How can a binder cover nonpolar side chains that lie among acids and arginines without leaving those charges stranded? That is the problem posed by this site, a set of helices edged by loops on the putative ABC transporter ATP-binding protein YxlF.

The target, possibly one domain of the protein: MPAIEIVGLRKSYGTFDAVRDVSFAVEPGRVVGLLGPNGAGKTTTLNVLLGLASASAGTATIQGSPYAALEKPGQVVGALLDAGGLHPGRSGRDHLRVLATAAGIGGRRVDEVLALVGMDRAADRRVRTYSLGMRQRIGLAAALLGDPQVLVLDEPANGLDPAGMRWMREVLRSFADAGGAVLLASHVLAEVTQVADDLVVIGQGQVIADGPLTDLVRGESLEDFYLNLTAETEGVR

The starting binder, a nanobody: QVQLVESGGGLVQAGGSLRLSCAASGSNARPLMRGWYRQAPGKQRELVAAIVLGGGEYYADSVKGRFTLSRDNAKNTVYLQMNSLKPEDTAVYYCNVMLRRSYWGQGTQVTVSS

Structure prediction before any mutation:
């Protein structure tokens, strides 16, 4: 059974179809890259999946259930969507404690995720003093807080230096290799292809290409592959 | 399935040393964290020391400067060198490997007598 399943998904805002027809799955143990230019429907797809928006048609499920039907969603799926959820006057530790309390998670888990993301020493400093990389690490700690089976990340490497990007890839790879499922949205081909098992290319609210990364980029440079696919969709050819 | 084999616990006088070891098998996945927890009678299990993905090390304040982690990657084994032991270090020590979730050893008793 797929950990994430999206079937015939459509999301409209008035006359604007942000997502027109999106179908794909993420299996346990796999990293799936949702790749496309900004405005292609990536964030809208993730918002529907995570219950932040309702579908206009189709379905989106996590572990067989719509997000709204999950009893303790933070213990099933962890999300890192944007870095703007942190209160600048609060410490990283206090942010995680608030989330843990809301989810019924013990304080020991907060110490564990802080150690895991390398923020245990800085956790008592206020978020306003954090670099962007430190905020991303706290965001990832928050995503891992509930011991989830599934991770959903929107542009998780945004704002990271090269060492931070490598670290993020290693964490996602480790999570998947241990049987977790990862959905990673990005507009940057290099970020996706260094970690993903499978690629879902999305443009104008539709899936353009889908499959194992090794099948999709066979015999071509990564950049040429992506440019060829996006040129075909833009050129109406 | 991950299997963890711990060794090295025992009885020691205050100021003494012990070295714990934990060999892991059954998975090739790189762990997010691996290390040691302890649980004293009547207390909750607490994180003592860990090696995290990316090479960082964590030590609880109560053991900093006294406990040292090391590893032998060829044997897939993590060691905890415990020096200057105090009676307060008396606990069952558990090896932990955190992949997506935690796996635990059987626990080894460390008793520090005054």
């Amino acid at each position: 059974m797929p950990a994430i399943e999206i079937v015939g998904l459509r999301k409209s805002y008035g006359t604007f179809d942000a997502v027109r027809d999106v179908s794909f799955a993420v299996e346990p143990g796999r990293v799936v890259g949702l790749l496309g230019p900004n405005g292609a429907g990536k964030t809208t797809t993730l918002n529907v999946l995570l219950g932040l928006a309702s579908a206009s048609a189709g379905t989106a499920t996590i572990q067989g259930s719509p997000y709204a039907a999950l009893e303790k969603p933070g213990q099933v799926v962890g999300a890192l969507l944007d870095a703007g959820g942190l209160h600048p006057g609060r410490s990283g530790r206090d942010h995680l404690r608030v989330l843990a309390t809301a989810a019924g998670i013990g304080g020991r888990r907060v110490d564990e995720v802080l150690a895991l993301v390398g923020m245990d020493r800085a956790a008592d400093r206020r978020v306003r003093t954090y670099s962007l990389g430190m905020r991303q690490r706290i965001g990832l700690a928050a995503a891992l807080l509930g011991d989830p089976q599934v991770l959903v990340l929107d542009e998780p490497a945004n704002g990271l230096d090269p060492a931070g990007m490598r670290w993020m890839r290693e964490v996602l790879r480790s999570f998947a290799d241990a049987g977790g499922a990862v959905l990673l949205a990005s507009h940057v081909l290099a970020e996706v292809t260094q970690v993903a098992d499978d690629l879902v290319v999305i443009g104008q609210g539709q899936v353009i290409a889908d499959g194992p990364l090794t099948d999709l980029v066979r015999g071509e440079s990564l950049e040429d592959f992506y440019l060829n696919l996006t040129a075909e969709t833009e050129g109406v050819r | 399935q991950v299997q963890l084999v711990e060794s090295g616990g025992g009885l020691v006088q205050a100021g003494g040393s012990l070295r714990l070891s934990c060999a892991a098998s059954g998975s090739n996945a790189r762990p997010l964290m691996r290390g040691w927890y302890r649980q004293a009678p009547g207390k909750q299990r607490e994180l003592v020391a860990a090696i995290v993905l990316g090479g960082g090390e964590y030590y609880a304040d109560s053991v900093k400067g006294r406990f040292t982690l090391s590893r032998d990657n060829a044997k897939n084994t993590v060691y905890l060198q415990m020096n200057s032991l105090k009676p307060e270090d008396t606990a069952v020590y558990y090896c932990n490997v955190m992949l997506r979730r935690s796996y635990w050893g059987q626990g080894t008793q460390v008793t520090v007598s005054s």

All structures and effects described here come from computational prediction, not measurement. Numbering is sequential along each chain, rather than by an antibody scheme. Each mutant is made from the working design, the best so far, and compared with it. Residues belong to the binder unless marked as the target's.

## Mutant 1

Q: After p.Gly54Val, does the binder bind the target more or less avidly?

A: Far less avidly, the prediction says. Gly54 in CDR2 makes no steady target contact, yet with valine there the binder cannot be placed confidently. Contacts do not explain this, but the loop may need glycine's small size or backbone freedom. Gly54 stays.

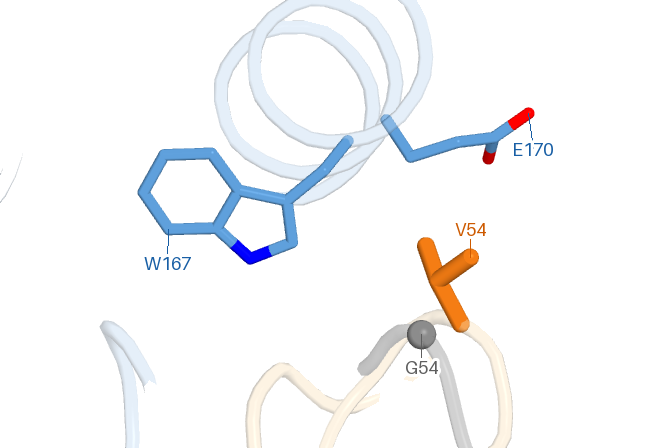
The p.Gly54Val substitution near target Trp167 and Glu170, with the old side chain gray, the new one orange and target residues blue. Here and below, any dashes link polar atoms that lie close in one sampled model; some don't hold up in repeat predictions, and the text doesn't count them.

## Mutant 2

Q: Would swapping the working design for the p.Leu32Ile mutant improve our hit?

A: No, it is a large predicted setback. Leu32 in CDR1 rests against target Leu116 and Val171, a nonpolar patch between helices. The mutant yields no reliable bound arrangement. Isoleucine is equally greasy but branches nearer the backbone, so shape is the likely issue. Leu32 is retained.

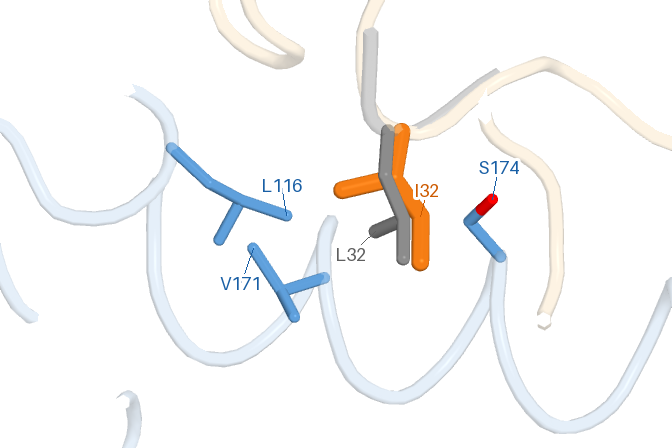
The p.Leu32Ile substitution with target Leu116, Val171 and Ser174.

## Mutant 3

Q: True or false: the p.Leu53Val mutant would outperform the working design in binding.

A: True, it is predicted to outperform it. In CDR2, Val53 lies against target Glu170 and Val171, as leucine does. The Gly54 backbone now hydrogen-bonds to target Glu170, while Met33 reaches target Glu112 and Arg101 reaches target Asp147. The shorter side chain plausibly lets the binder settle closer. This becomes the working design.

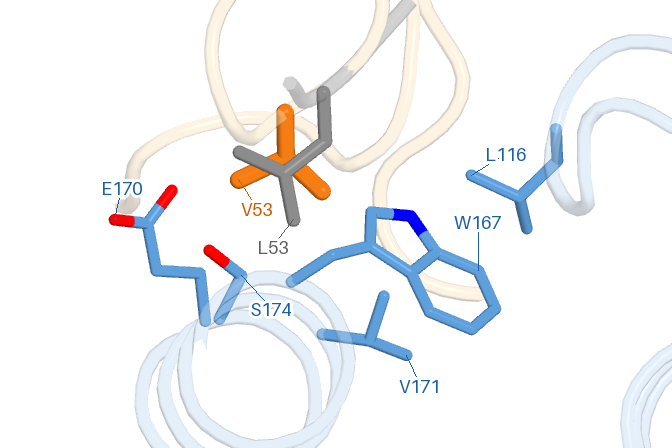
The p.Leu53Val substitution with target Trp167, Glu170 and Val171.

## Mutant 4

Q: How would you characterise the impact of p.Met33Phe on the bound state?

A: The modelled bound state is strongly destabilised. Met33 in CDR1 lies along a helix at target Glu112 and Ala115, whereas the phenylalanine mutant has no dependable placement. A rigid ring probably cannot fit where a slimmer chain does. Met33 stays.

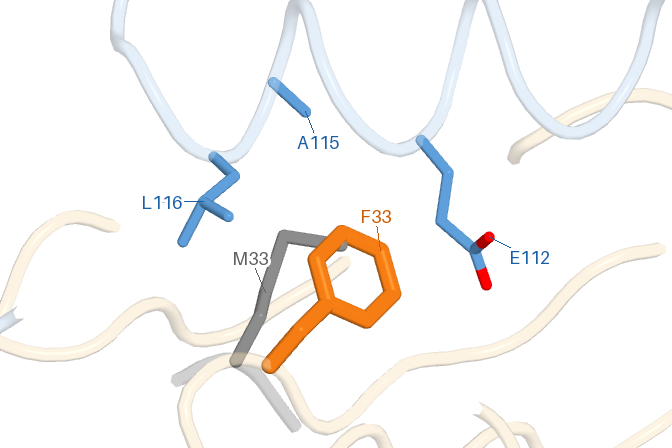
The p.Met33Phe substitution with target Glu112, Ala115 and Leu116.

## Mutant 5

Q: With Val53 now in place, what is the effect of p.Gly54Val on binding?

A: Negative, and heavily so in the prediction. Val54 touches target Trp167 and Glu170, and Leu32 picks up target Ser174, but the backbone hydrogen bond from position 54 to target Glu170 disappears. Valine also fares badly in the starting design, which lacks that bond, so crowding or backbone strain probably contributes. Glycine is kept.

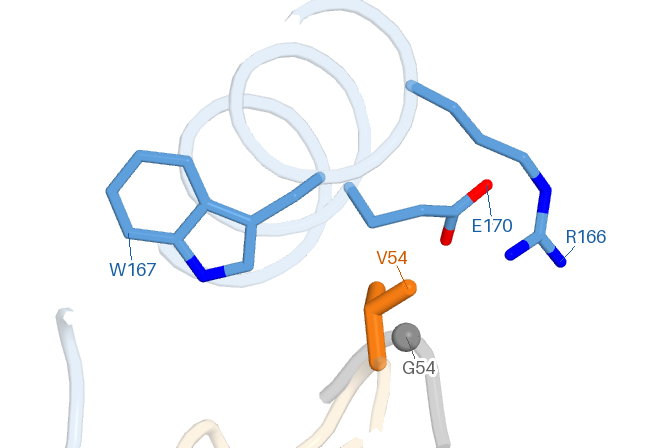
The p.Gly54Val substitution with target Arg166, Trp167 and Glu170.

## Mutant 6

Q: After p.Leu32Ile in the Val53 background, is binding more or less avid?

A: Much less avid, as modelled. Ile32 keeps target Leu116 and Val171 and adds target Ser174 and Phe175. Met33 also gains target Leu116, and Trp104 gains target Glu112. However, framework Tyr37 loses its contact with target Arg108 and its hydrogen bond to target Glu112. The altered branching seems to shift the binder at the expense of that anchor. Leu32 stays.

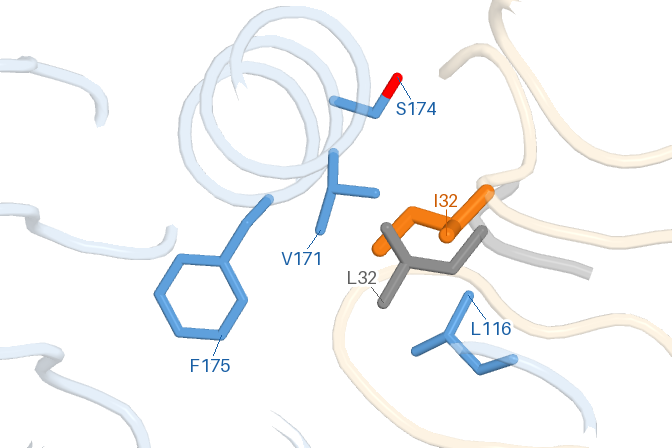
The p.Leu32Ile substitution with target Leu116, Val171, Ser174 and Phe175.

## Mutant 7

Q: Would adopting the p.Ala29Asp mutant improve our hit?

A: No, a setback is predicted. Ala29 in CDR1 sits against target Asp177 and Ala178 at the end of a helix, and aspartate only grazes them. Repulsion between neighbouring carboxylates is a likely cause. Alanine remains.

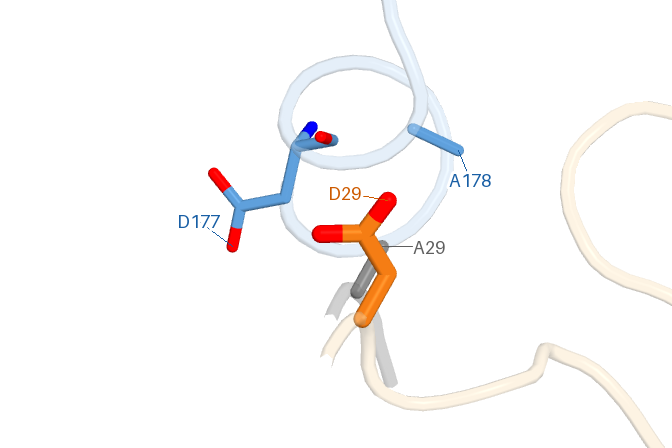
The p.Ala29Asp substitution with target Asp177 and Ala178.

## Mutant 8

Q: True or false: the p.Ser102His mutant would outperform the working design.

A: False, the two are predicted roughly to tie. Either residue at this CDR3 position hydrogen-bonds to target Glu112. Leu32 gains target Ser174, but Ala29 loses target Ala178, Met98 loses target Glu112, and Arg100 loses its hydrogen bond to the backbone of target Pro148. Keeping a donor at position 102 may matter more than its size. Ser102 stays.

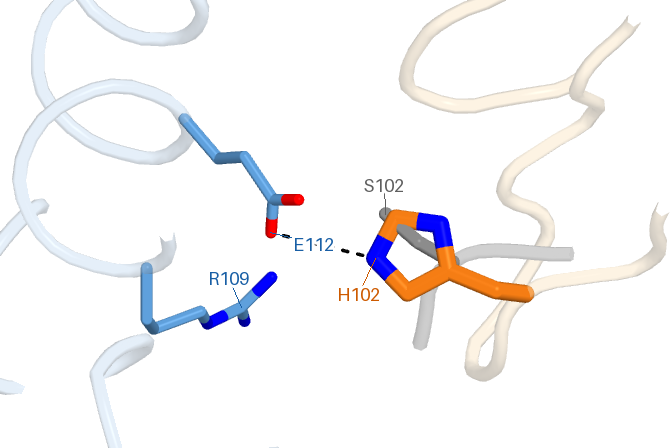
The p.Ser102His substitution with target Arg109 and Glu112.

## Mutant 9

Q: How does p.Val53Thr affect the bound state?

A: The computed bound state is greatly destabilised. Threonine touches target Glu170 and Val171 just as valine does, and Leu32 adds target Ser174, so the contacts offer no explanation. The shapes are similar, but a hydroxyl replaces a methyl, and shielding it from water beside target Val171 is probably costly. Val53 is kept.

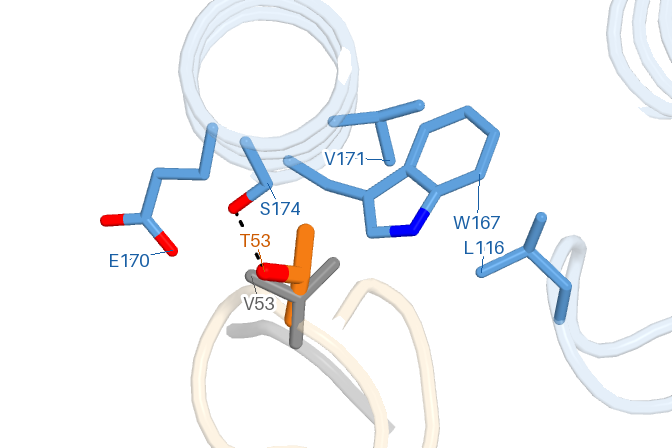
The p.Val53Thr substitution with target Trp167, Glu170 and Val171.

## Mutant 10

Q: What does p.Gly54Lys do to binding?

A: The predicted effect is negative, sharply so. Lysine lies against target Glu170, seemingly a good charge match, but also approaches the positive target Arg166. The backbone hydrogen bond to target Glu170 is lost, although Leu32 gains target Ser174. Repulsion may add to the damage, but uncharged valine suffers too, suggesting that the shared problem is having a side chain here. Gly54 stays.

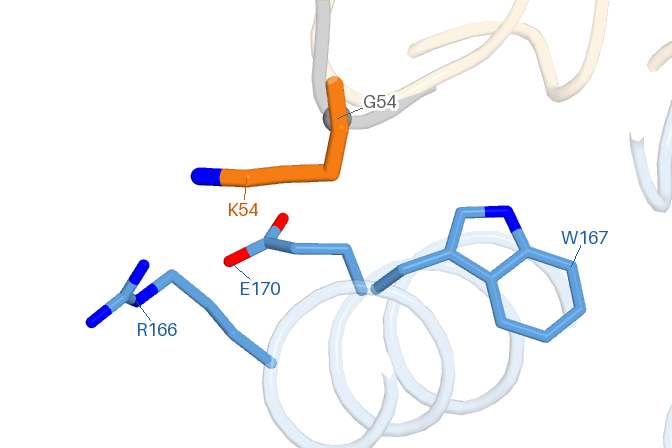
The p.Gly54Lys substitution with target Arg166, Trp167 and Glu170.

## Mutant 11

Q: After p.Asn96Ser and p.Arg101Thr together, does the binder bind more or less avidly?

A: More avidly, the prediction suggests. Both lie in CDR3. Neither asparagine nor serine at position 96 makes steady target contact, and Thr101 only brushes target Asp147, against which arginine rests. The contacts do not explain the gain, and this mutant alone cannot assign it to either substitution. Both enter the working design.

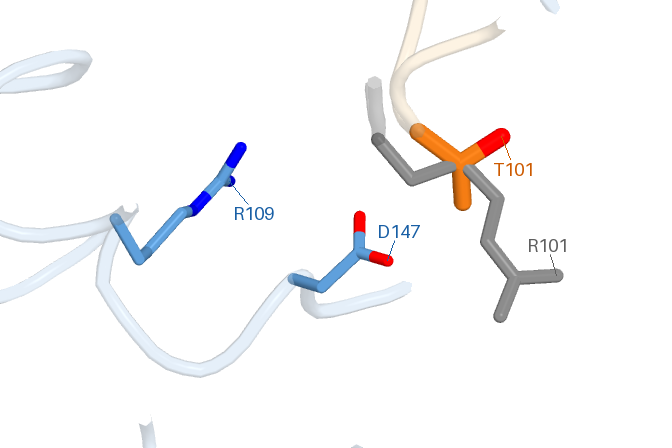
The p.Arg101Thr substitution with target Arg109 and Asp147.

## Mutant 12

Q: Would switching to the p.Met33Leu mutant improve our hit?

A: No, it is a lateral change in the prediction. Leucine keeps methionine's contact with target Glu112 and adds target Leu116, while framework Arg45 comes against target Arg108. Taken with the phenylalanine result, this suggests room for a medium-sized nonpolar chain but not for that ring. Met33 stays.

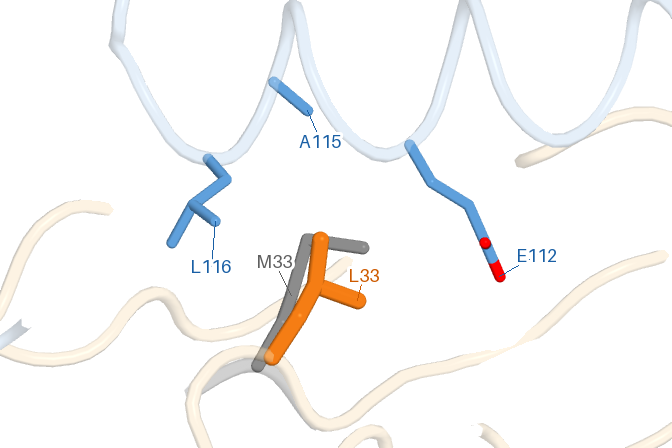
The p.Met33Leu substitution with target Glu112, Ala115 and Leu116.

## Mutant 13

Q: True or false: a mutant with p.Tyr58Trp and p.Arg100Gln would outperform the working design.

A: False, it is predicted to underperform badly. In CDR2, Trp58 keeps tyrosine's contacts with target Ala115 and Asp120 and adds a hydrogen bond to the latter. In CDR3, Gln100 preserves arginine's hydrogen bond to the backbone of target Pro148 and its contacts with target Gln149 and Phe175, and adds target Gly180. Arg45 also meets target Arg108.

However, Arg30 in CDR1 loses its salt bridge to target Glu170, which may outweigh these local gains. Neither substitution can be blamed individually, and neither is kept.

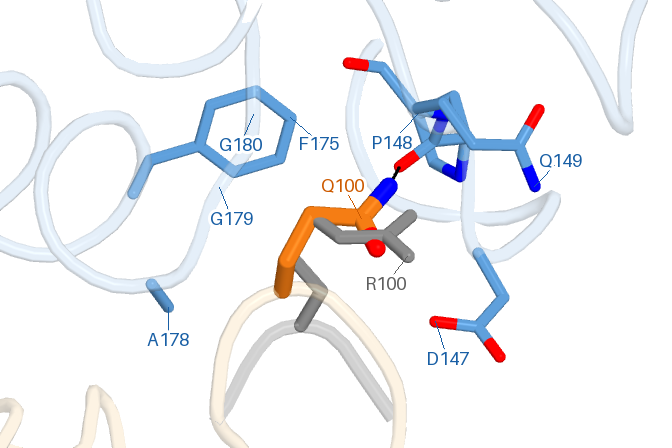
The p.Arg100Gln substitution with target Pro148, Gln149, Phe175 and Gly180.

## Mutant 14

Q: How would you characterise the impact of p.Thr101Arg on the bound state?

A: The modelled bound state is stabilised. Where threonine scarcely reaches target Asp147, arginine lies against it and forms a hydrogen bond involving the backbone. Arg100 gives up target Gln149 but gains a backbone hydrogen bond with target Arg109. A long, positive side chain plausibly suits this acidic loop residue.

Arginine is restored and Ser96 stays. The gain in mutant 11 therefore traces to p.Asn96Ser, perhaps through an effect on the shape of CDR3.

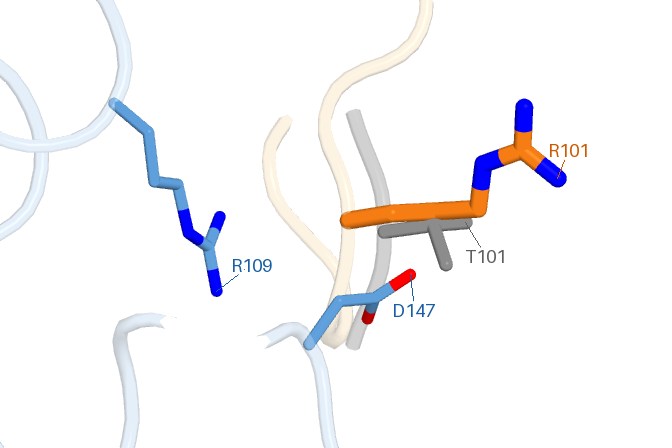
The p.Thr101Arg substitution with target Arg109 and Asp147.

## What the target wants

The best design carries p.Leu53Val and p.Asn96Ser, has a confidently modelled interface, and is predicted to bind far better than the start.

Its sequence: QVQLVESGGGLVQAGGSLRLSCAASGSNARPLMRGWYRQAPGKQRELVAAIVVGGGEYYADSVKGRFTLSRDNAKNTVYLQMNSLKPEDTAVYYCSVMLRRSYWGQGTQVTVSS

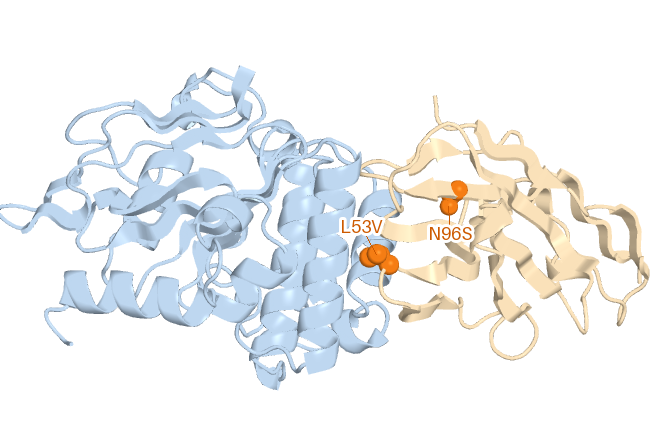
The final complex, with the target pale blue, the binder pale orange and side chains that differ from the start as orange spheres.

The predictions favor a closely fitted nonpolar centre: Leu32, Val52 and Val53 over target Leu116 and Val171, methionine or leucine at position 33, and glycine at 54. At the edges, Ala29 meets target Asp177 and Ala178, and Tyr58 covers target Ala115 and Asp120.

Around that centre, the favored design supplies partners for the target's charges. Arg30 pairs with target Glu170, Tyr37 and Ser102 hydrogen-bond to target Glu112, Arg101 meets target Asp147, and framework Asp61 pairs with target Arg121. Away from direct contact, serine is preferred to asparagine at position 96.

The predictions disfavor isoleucine at 32, phenylalanine at 33, threonine at 53, valine or lysine at 54, aspartate at 29, and Trp58 combined with Gln100. Extra contacts are a poor guide here, since several mutants add them while losing an established hydrogen bond or salt bridge and are predicted to bind much more weakly.